Scientist: The target is YdaS, the antitoxin of the YdaST toxin-antitoxin system of Enterobacteriaceae: MTLEDDKKAALKLAGHALYGERWQTELGRELGLSDGRRIRQWLSGDRNIPEGVMKDISRLLAEKKLEIERVIAGFPQIPD

The starting binder is a nanobody, numbered sequentially along its chain: QVQLVESGGGLVQAGGSLRLSCAASGSISSINVMGWYRQAPGKQRELVATILRSGDPVYADSVKGRFTISRDNAKNTVYLQMNSLKPEDTAVYYCRHITLEDYRLRFYWGQGTQVTVSS

Computed backbone of the complex, before any changes:
């Protein structure tokens, strides 16, 4: 069983990396949540983070990587 | 790969202070969380504190007001200042490092350092 505190830390780290300061709202929307309340419950420990959510975050990170790679591949050279 | 080395543990009288350090080396991502867990004899390993690269520390209720987590990003080192120590704080303290490497989450433990608080 993954330590629940590791999940909370990973959730914050991944959320910030994906969405920046408003990551709770943006991740909530991506996960199909109506607002940020469930994410706050996960962070406070009022509810355990489902393993399915951790898998979704891994998928979102992988998708973000591909998106960034496509941007890098098309990025113009900046003349002096 | 990241290697974690803890230091600063030892024996101290109740009411005393210790400062733990954990230096991270290797291929260290700038996107990381550093922290401390502890495990007392016969108990489960429990969170003590975590801190993001930008700050924003989180503490277990049992240590709030007594322990302070901090980090030196240039040295990739996390610290735990432990004040007003109690016998209940006696445990092996483990450095914990969670990184985002190539968009994958990676998890690392240190070897642990013993803290013993005598009454």
């Amino acid at each position: 069983m993954t330590l629940e505190d590791d999940k909370k830390a990973a959730l914050k780290l991944a959320g910030h990396a994906l969405y920046g300061e408003r990551w709770q709202t943006e991740l909530g929307r991506e996960l199909g949540l109506s607002d940020g309340r469930r994410i706050r419950q996960w962070l406070s420990g009022d509810r355990n983070i489902p393993e399915g959510v951790m898998k979704d975050i891994s998928r979102l990170l992988a998708e973000k990587k591909l998106e960034i790679e496509r941007v890098i591949a098309g990025f113009p050279q900046i003349p002096d | 790969q990241v290697q974690l080395v803890e230091s600063g543990g030892g024996l101290v009288q109740a009411g005393g202070s210790l400062r733990l350090s954990c230096a991270a080396s290797g291929s260290i991502s700038s996107i990381n969380v550093m922290g401390w867990y502890r495990q007392a004899p016969g108990k489960q390993r429990e969170l003590v504190a975590t801190i993001l690269r930008s700050g924003d520390p989180v503490y277990a209720d049992s240590v709030k007001g007594r322990f302070t987590i901090s980090r030196d990003n240039a040295k990739n080192t996390v610290y735990l200042q432990m004040n007003s120590l109690k016998p209940e704080d006696t445990a092996v303290y483990y450095c914990r490092h969670i990184t985002l490497e190539d968009y994958r989450l990676r998890f690392y433990w240190g070897q642990g350092t013993q803290v013993t608080v005598s009454s």

Where do they meet?

Colleague: On a mostly helical surface. The target offers nonpolar L3, A10, L13, A14, A17, L61 and I68, acidic D5 and D6, and basic K12, K64 and K65. All structures and binding effects here are computed, not measured.

Scientist: The first variant is I31F+R96K. The binder's I31, in CDR1, rests against target L13, while R96, in CDR3, forms a salt bridge with D6.

Colleague: Computed binding goes down, and no reliable pose emerges. The ring may be too bulky, or lysine may replace arginine's broad charged group poorly. The starting design remains the incumbent, our best so far.

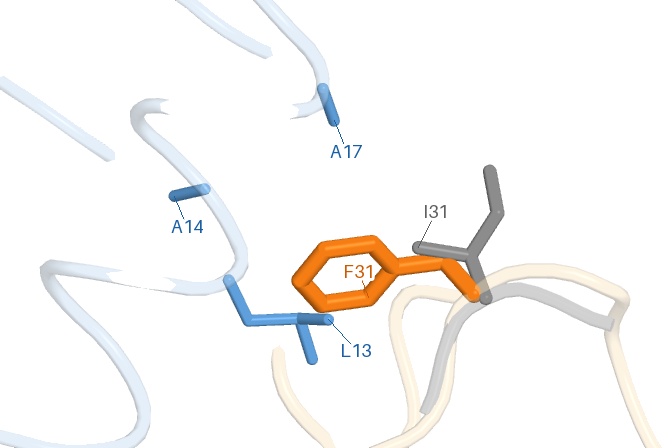
I31F overlaid on the earlier pose near L13, A14 and A17, with the old side chain gray, the new one orange and target residues blue. In every panel, a dashed line is a polar contact in that particular model; the text goes by what most predictions agree on, which may be fewer bonds.

Scientist: What about I31L+R106K? I31 again starts against L13, and R106, in CDR3, has no lasting target contact.

Colleague: Computed binding goes up, making this the incumbent. L31 only grazes L13 and A17, and K106 makes no lasting contact either, so the contacts don't explain the gain.

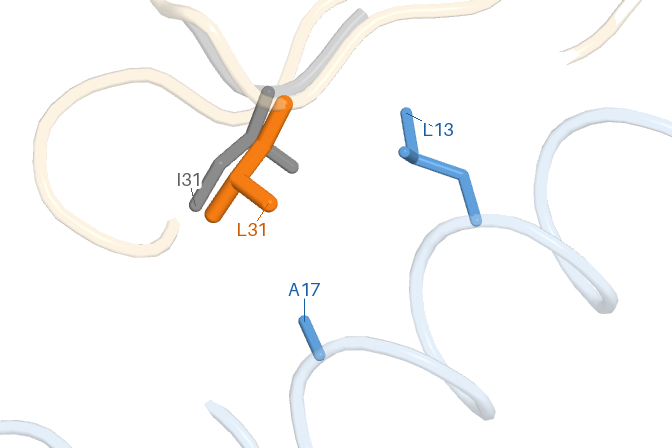
I31L beside target L13 and A17.

Scientist: Next is V33P+D102N. V33, in CDR1, lies against L13, and D102, in CDR3, pairs with the target's K65.

Colleague: Computed binding drops sharply, with no dependable pose. Proline could distort the backbone, and asparagine lacks the charge for a salt bridge. Either might be responsible.

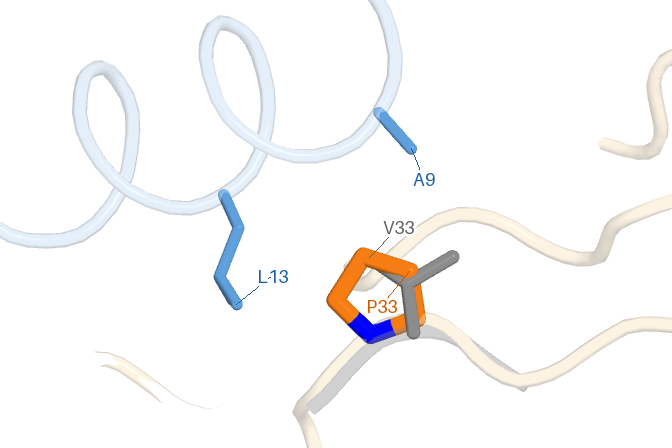
V33P overlaid on the earlier pose near target A9 and L13.

Scientist: And Y103F? That CDR3 tyrosine sits against the target's L61, K64 and K65.

Colleague: Computed binding holds about level, so the incumbent stays. F103 keeps those neighbors and adds I68. The hydroxyl seems dispensable, plausibly because the ring does the work against leucine and the lysines' hydrocarbon stems.

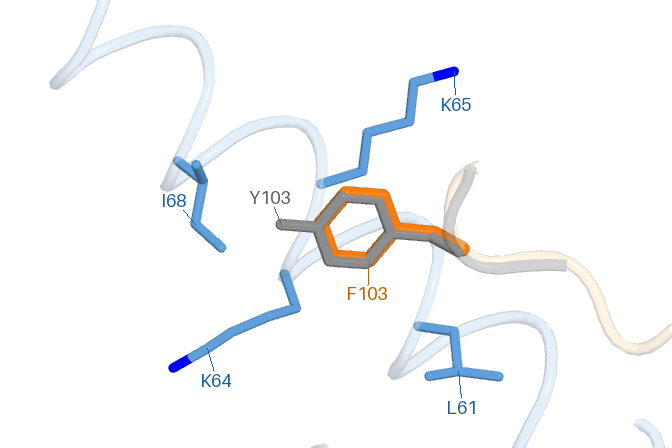
Y103F among target L61, K64, K65 and I68.

Scientist: Take L31I+Y103L. L31 brushes L13 and A17, and Y103 covers L61, K64 and K65.

Colleague: Down goes computed binding, by a wide margin, and the pose is uncertain. Isoleucine at 31 is compatible with the starting pose, so I suspect the missing ring, though the substitutions aren't separated here.

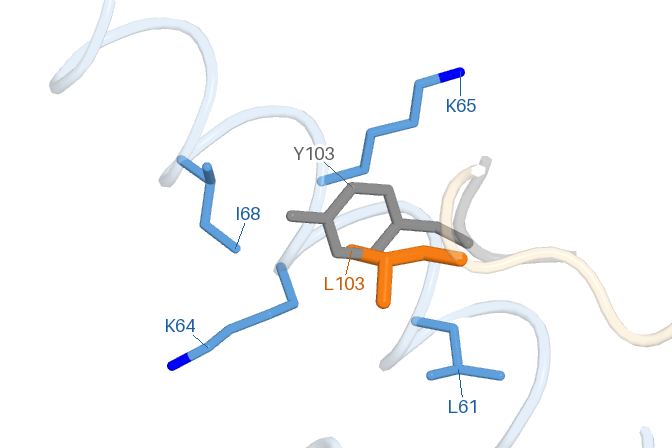
Y103L among target L61, K64, K65 and I68.

Scientist: What does R96E do, given the arginine's salt bridge to D6?

Colleague: It sends computed binding steeply down, leaving no credible pose. Glutamate would put a negative charge opposite the target's aspartate, probably turning attraction into repulsion.

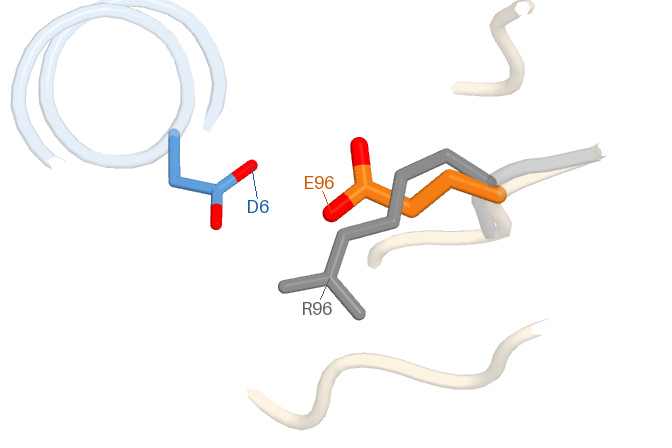
R96E overlaid on the earlier pose near target D6.

Scientist: Now L100I, in CDR3, where the leucine touches L13 and L61.

Colleague: Computed binding rises, and we carry this forward. I100 keeps both and adds A14. The binder's L31 also settles against A17, and its I98 against A10. Branching nearer the backbone seems to fit this nonpolar patch better and help the neighbors seat.

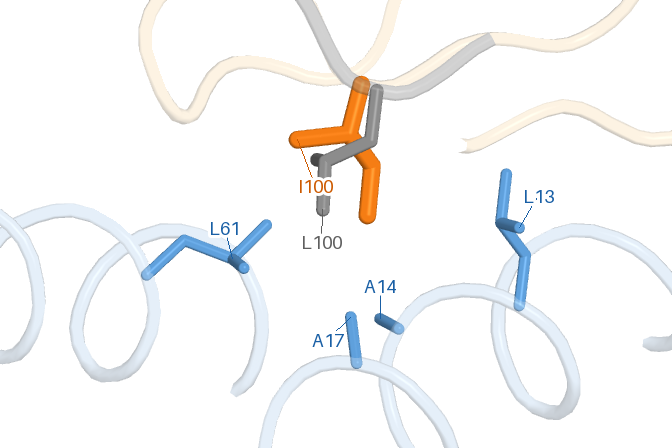
L100I with target L13, A14, A17 and L61.

Scientist: How about D56N+F107S? D56, in CDR2, bridges to K12, and F107, in CDR3, lies over D6 and A10.

Colleague: There is a large fall in computed binding, and no trustworthy pose. The variant gives up both a charge and a broad nonpolar surface, so I can't apportion the loss.

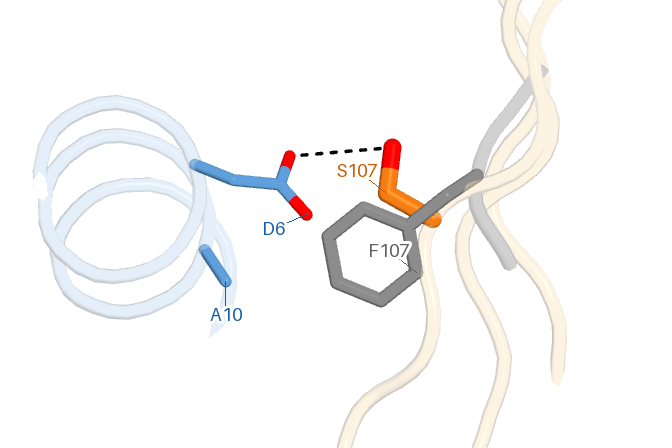
F107S near target D6 and A10.

Scientist: Then L31Y+I98N. L31 rests on A17, and I98, in CDR3, on D6 and A10.

Colleague: Computed binding goes far down, without a convincing pose. Tyrosine may crowd the helix, while polar asparagine would be a poor cover for A10's methyl group.

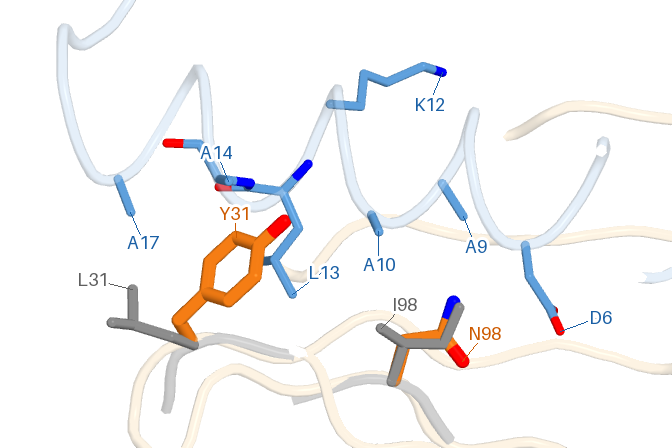
L31Y+I98N overlaid on the earlier pose near target A10, L13 and A17.

Scientist: Consider V58D+Y103F. V58, in CDR2, just brushes K12, and Y103 still meets L61, K64 and K65.

Colleague: Computed binding goes up, and both substitutions join the incumbent. D58 forms a salt bridge with K12 as the binder's D56 loses its own, and F103 adds I68. Since Y103F alone is neutral in the earlier background, a better-placed acid is the likelier explanation.

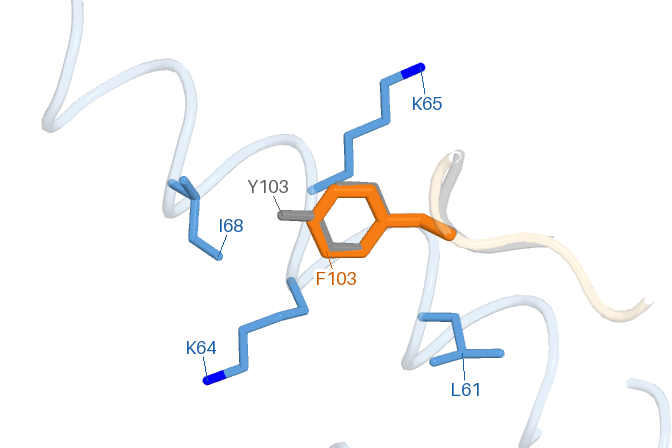
Y103F with target L61, K64, K65 and I68.

Scientist: What about F103L, replacing the ring that spans L61, K64, K65 and I68?

Colleague: Computed binding falls heavily. L103 keeps K64 and K65 but loses L61 and I68, and the binder's L31 leaves A17. Leucine apparently lacks the reach and flat face to span this patch.

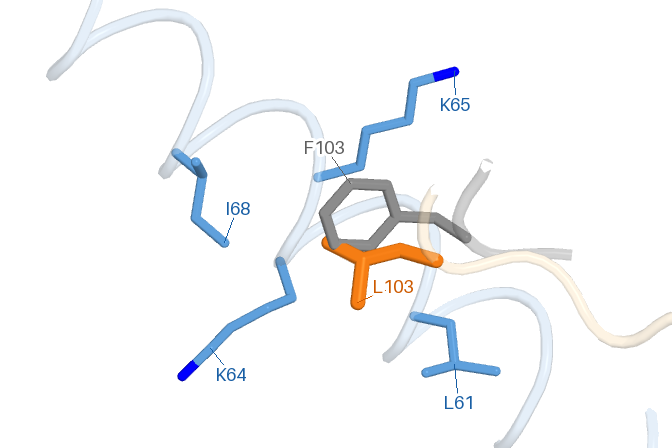
F103L among target L61, K64, K65 and I68.

Scientist: And N32Q+F103Y? N32, in CDR1, skims L13, while F103 has those same neighbors.

Colleague: That takes computed binding a long way down. Q32 still only skims L13, Y103 loses I68, and the D58 bridge to K12 disappears. Tyrosine is tolerated earlier, so the longer glutamine may be shifting the binder, but it isn't tested alone.

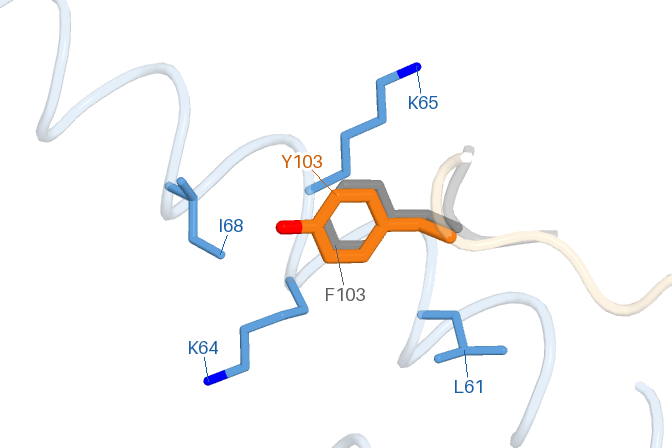
F103Y beside target L61, K64, K65 and I68.

Scientist: Next, D58S, at the aspartate that pairs with K12.

Colleague: Computed binding goes down. Serine holds no lasting target contact, which suggests that a short polar group can't stand in for the charge.

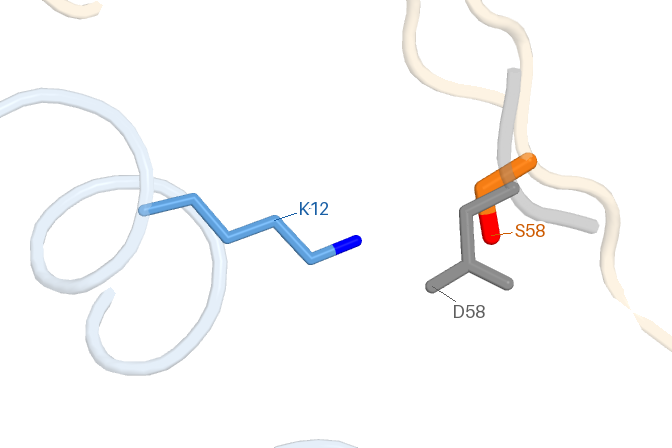
D58S near target K12.

Scientist: What of I98R+F103E? I98 touches D6 and A10, and F103 lies across L61, K64, K65 and I68.

Colleague: Computed binding plunges, and the pose is unresolved. Both new charges have opposite charges nearby on the target, but they probably cost more in nonpolar packing than they could recover.

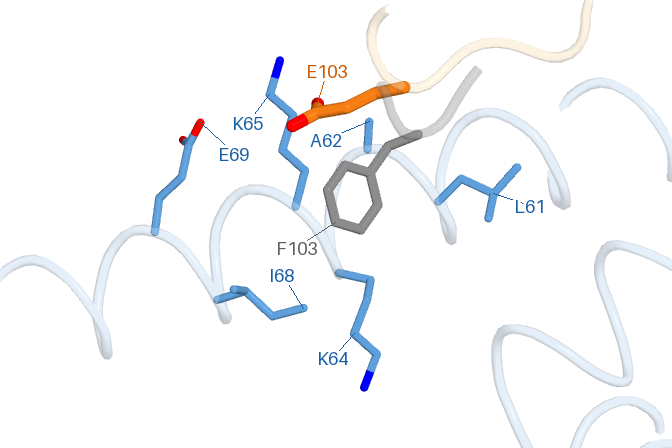
F103E overlaid on the earlier pose near target L61, K64, K65 and I68.

Scientist: Now L105I, in CDR3, where the leucine sits against A10.

Colleague: Computed binding declines. I105 keeps A10 and even adds L61, so the contacts don't account for it. Perhaps the branching that suits position 100 strains the backbone here.

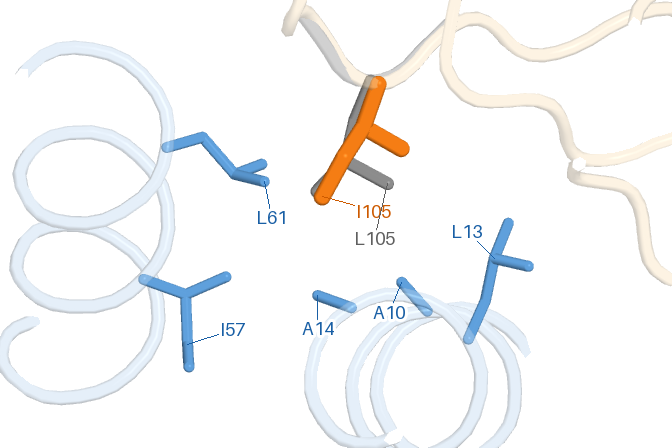
L105I near target A10, L13 and L61.

Scientist: How does F103P+F107L fare? F103 covers L61, K64, K65 and I68, and F107 now touches M1 and A10.

Colleague: Computed binding is much lower, with no settled pose. Both rings are replaced by smaller groups, and proline may also bend CDR3. The change at 103 could be enough by itself.

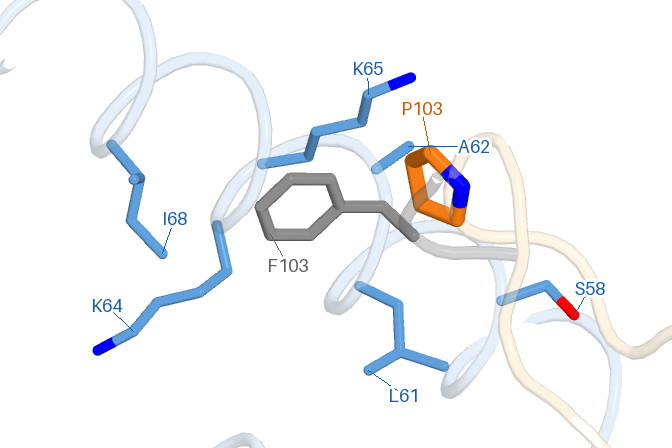
F103P among target L61, K64, K65 and I68.

Scientist: Take V33I+I100L. V33 meets L13, and I100 meets L13, A14 and L61.

Colleague: Computed binding goes down substantially. I33 adds A9, but L100 loses A14. The binder also loses L31 against A17, I98 against A10, and the hydrogen bond from framework Y37 to D6's backbone. Much of this undoes the L100I gains, and the larger I33 may hinder seating further.

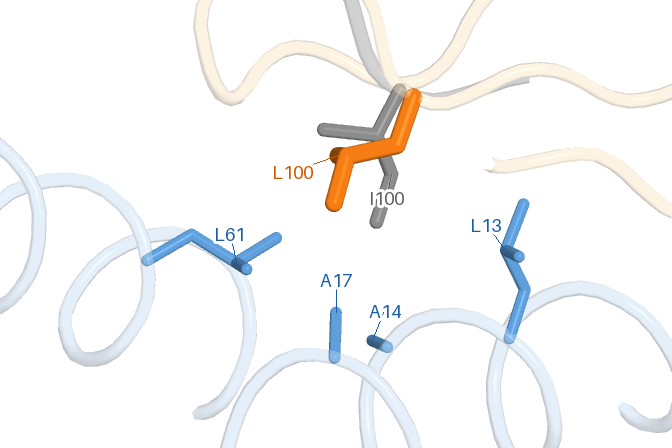
I100L with target L13, A14, A17 and L61.

Scientist: And N32F+R96H? N32 lightly touches L13, and R96 bridges to D6.

Colleague: A steep drop in computed binding follows, with no reliable pose. Histidine is shorter and mostly uncharged, so it would likely forfeit the bridge. The bulk of F32 could contribute too.

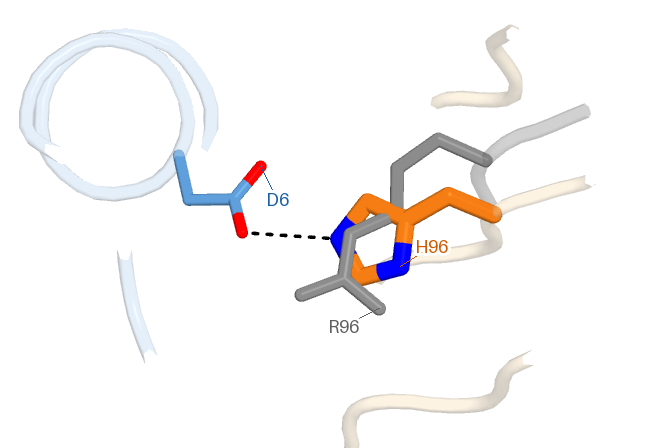
R96H near target D6.

Scientist: What about D58M, at the binder's salt bridge to K12?

Colleague: Computed binding goes down. Methionine merely grazes K12. Together with serine and the original valine, it suggests that charge matters here more than size or nonpolar surface.

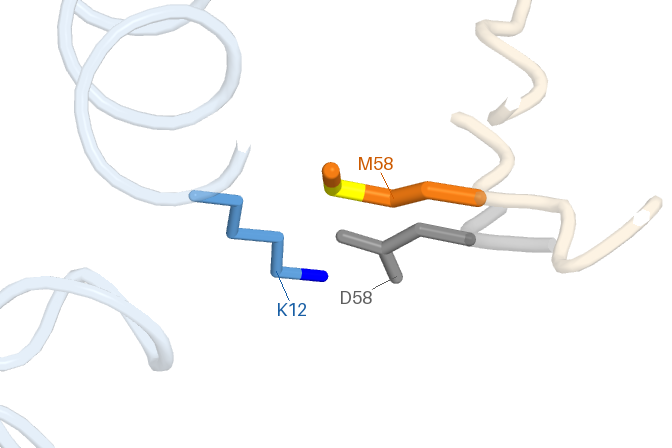
D58M near target K12.

Scientist: Which design comes out best overall?

Colleague: The one carrying I31L+V58D+L100I+Y103F+R106K. Its computed binding is far above the start's, though the predicted interface is only moderately confident.

Its sequence is: QVQLVESGGGLVQAGGSLRLSCAASGSISSLNVMGWYRQAPGKQRELVATILRSGDPDYADSVKGRFTISRDNAKNTVYLQMNSLKPEDTAVYYCRHITIEDFRLKFYWGQGTQVTVSS

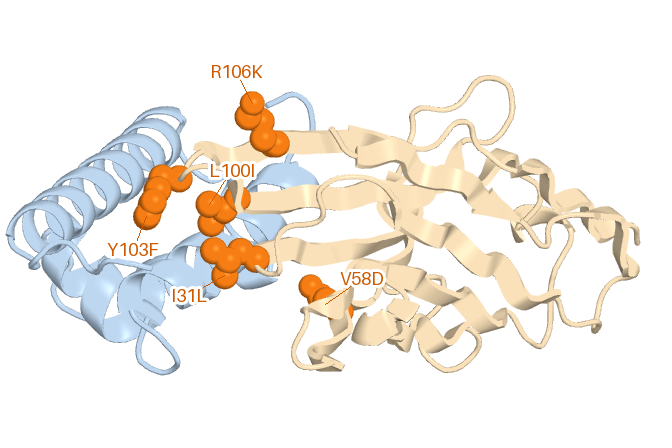
The whole final complex, target pale blue and binder pale orange, with side chains that differ from the start as orange spheres.

Scientist: So what does this target want from a binder?

Colleague: The predictions favor closely fitted nonpolar side chains flanked by complementary charges. Isoleucine at binder position 100 fits L13, A14 and L61, leucine at 105 suits A10, and an aromatic ring at 103 spans L61 and the lysine stems, with phenylalanine also reaching I68. Arginine at 96 pairs with D6, and aspartate at 58 with K12.

Other contacts are retained but never tested alone: L31 on A17, V33 on L13, I98 and F107 on A10, and D102 with K65. Framework Y37, L47 and W109, never varied, hold the target's L3, D5 and D6.

The predictions argue against an acid at 96, a neutral residue at 58, or losing the ring at 103. Less certainly, they disfavor bulky residues at 31 and 32 and polar ones at 98. Even leucine and isoleucine aren't interchangeable here, so the modelled fit needs checking at each position.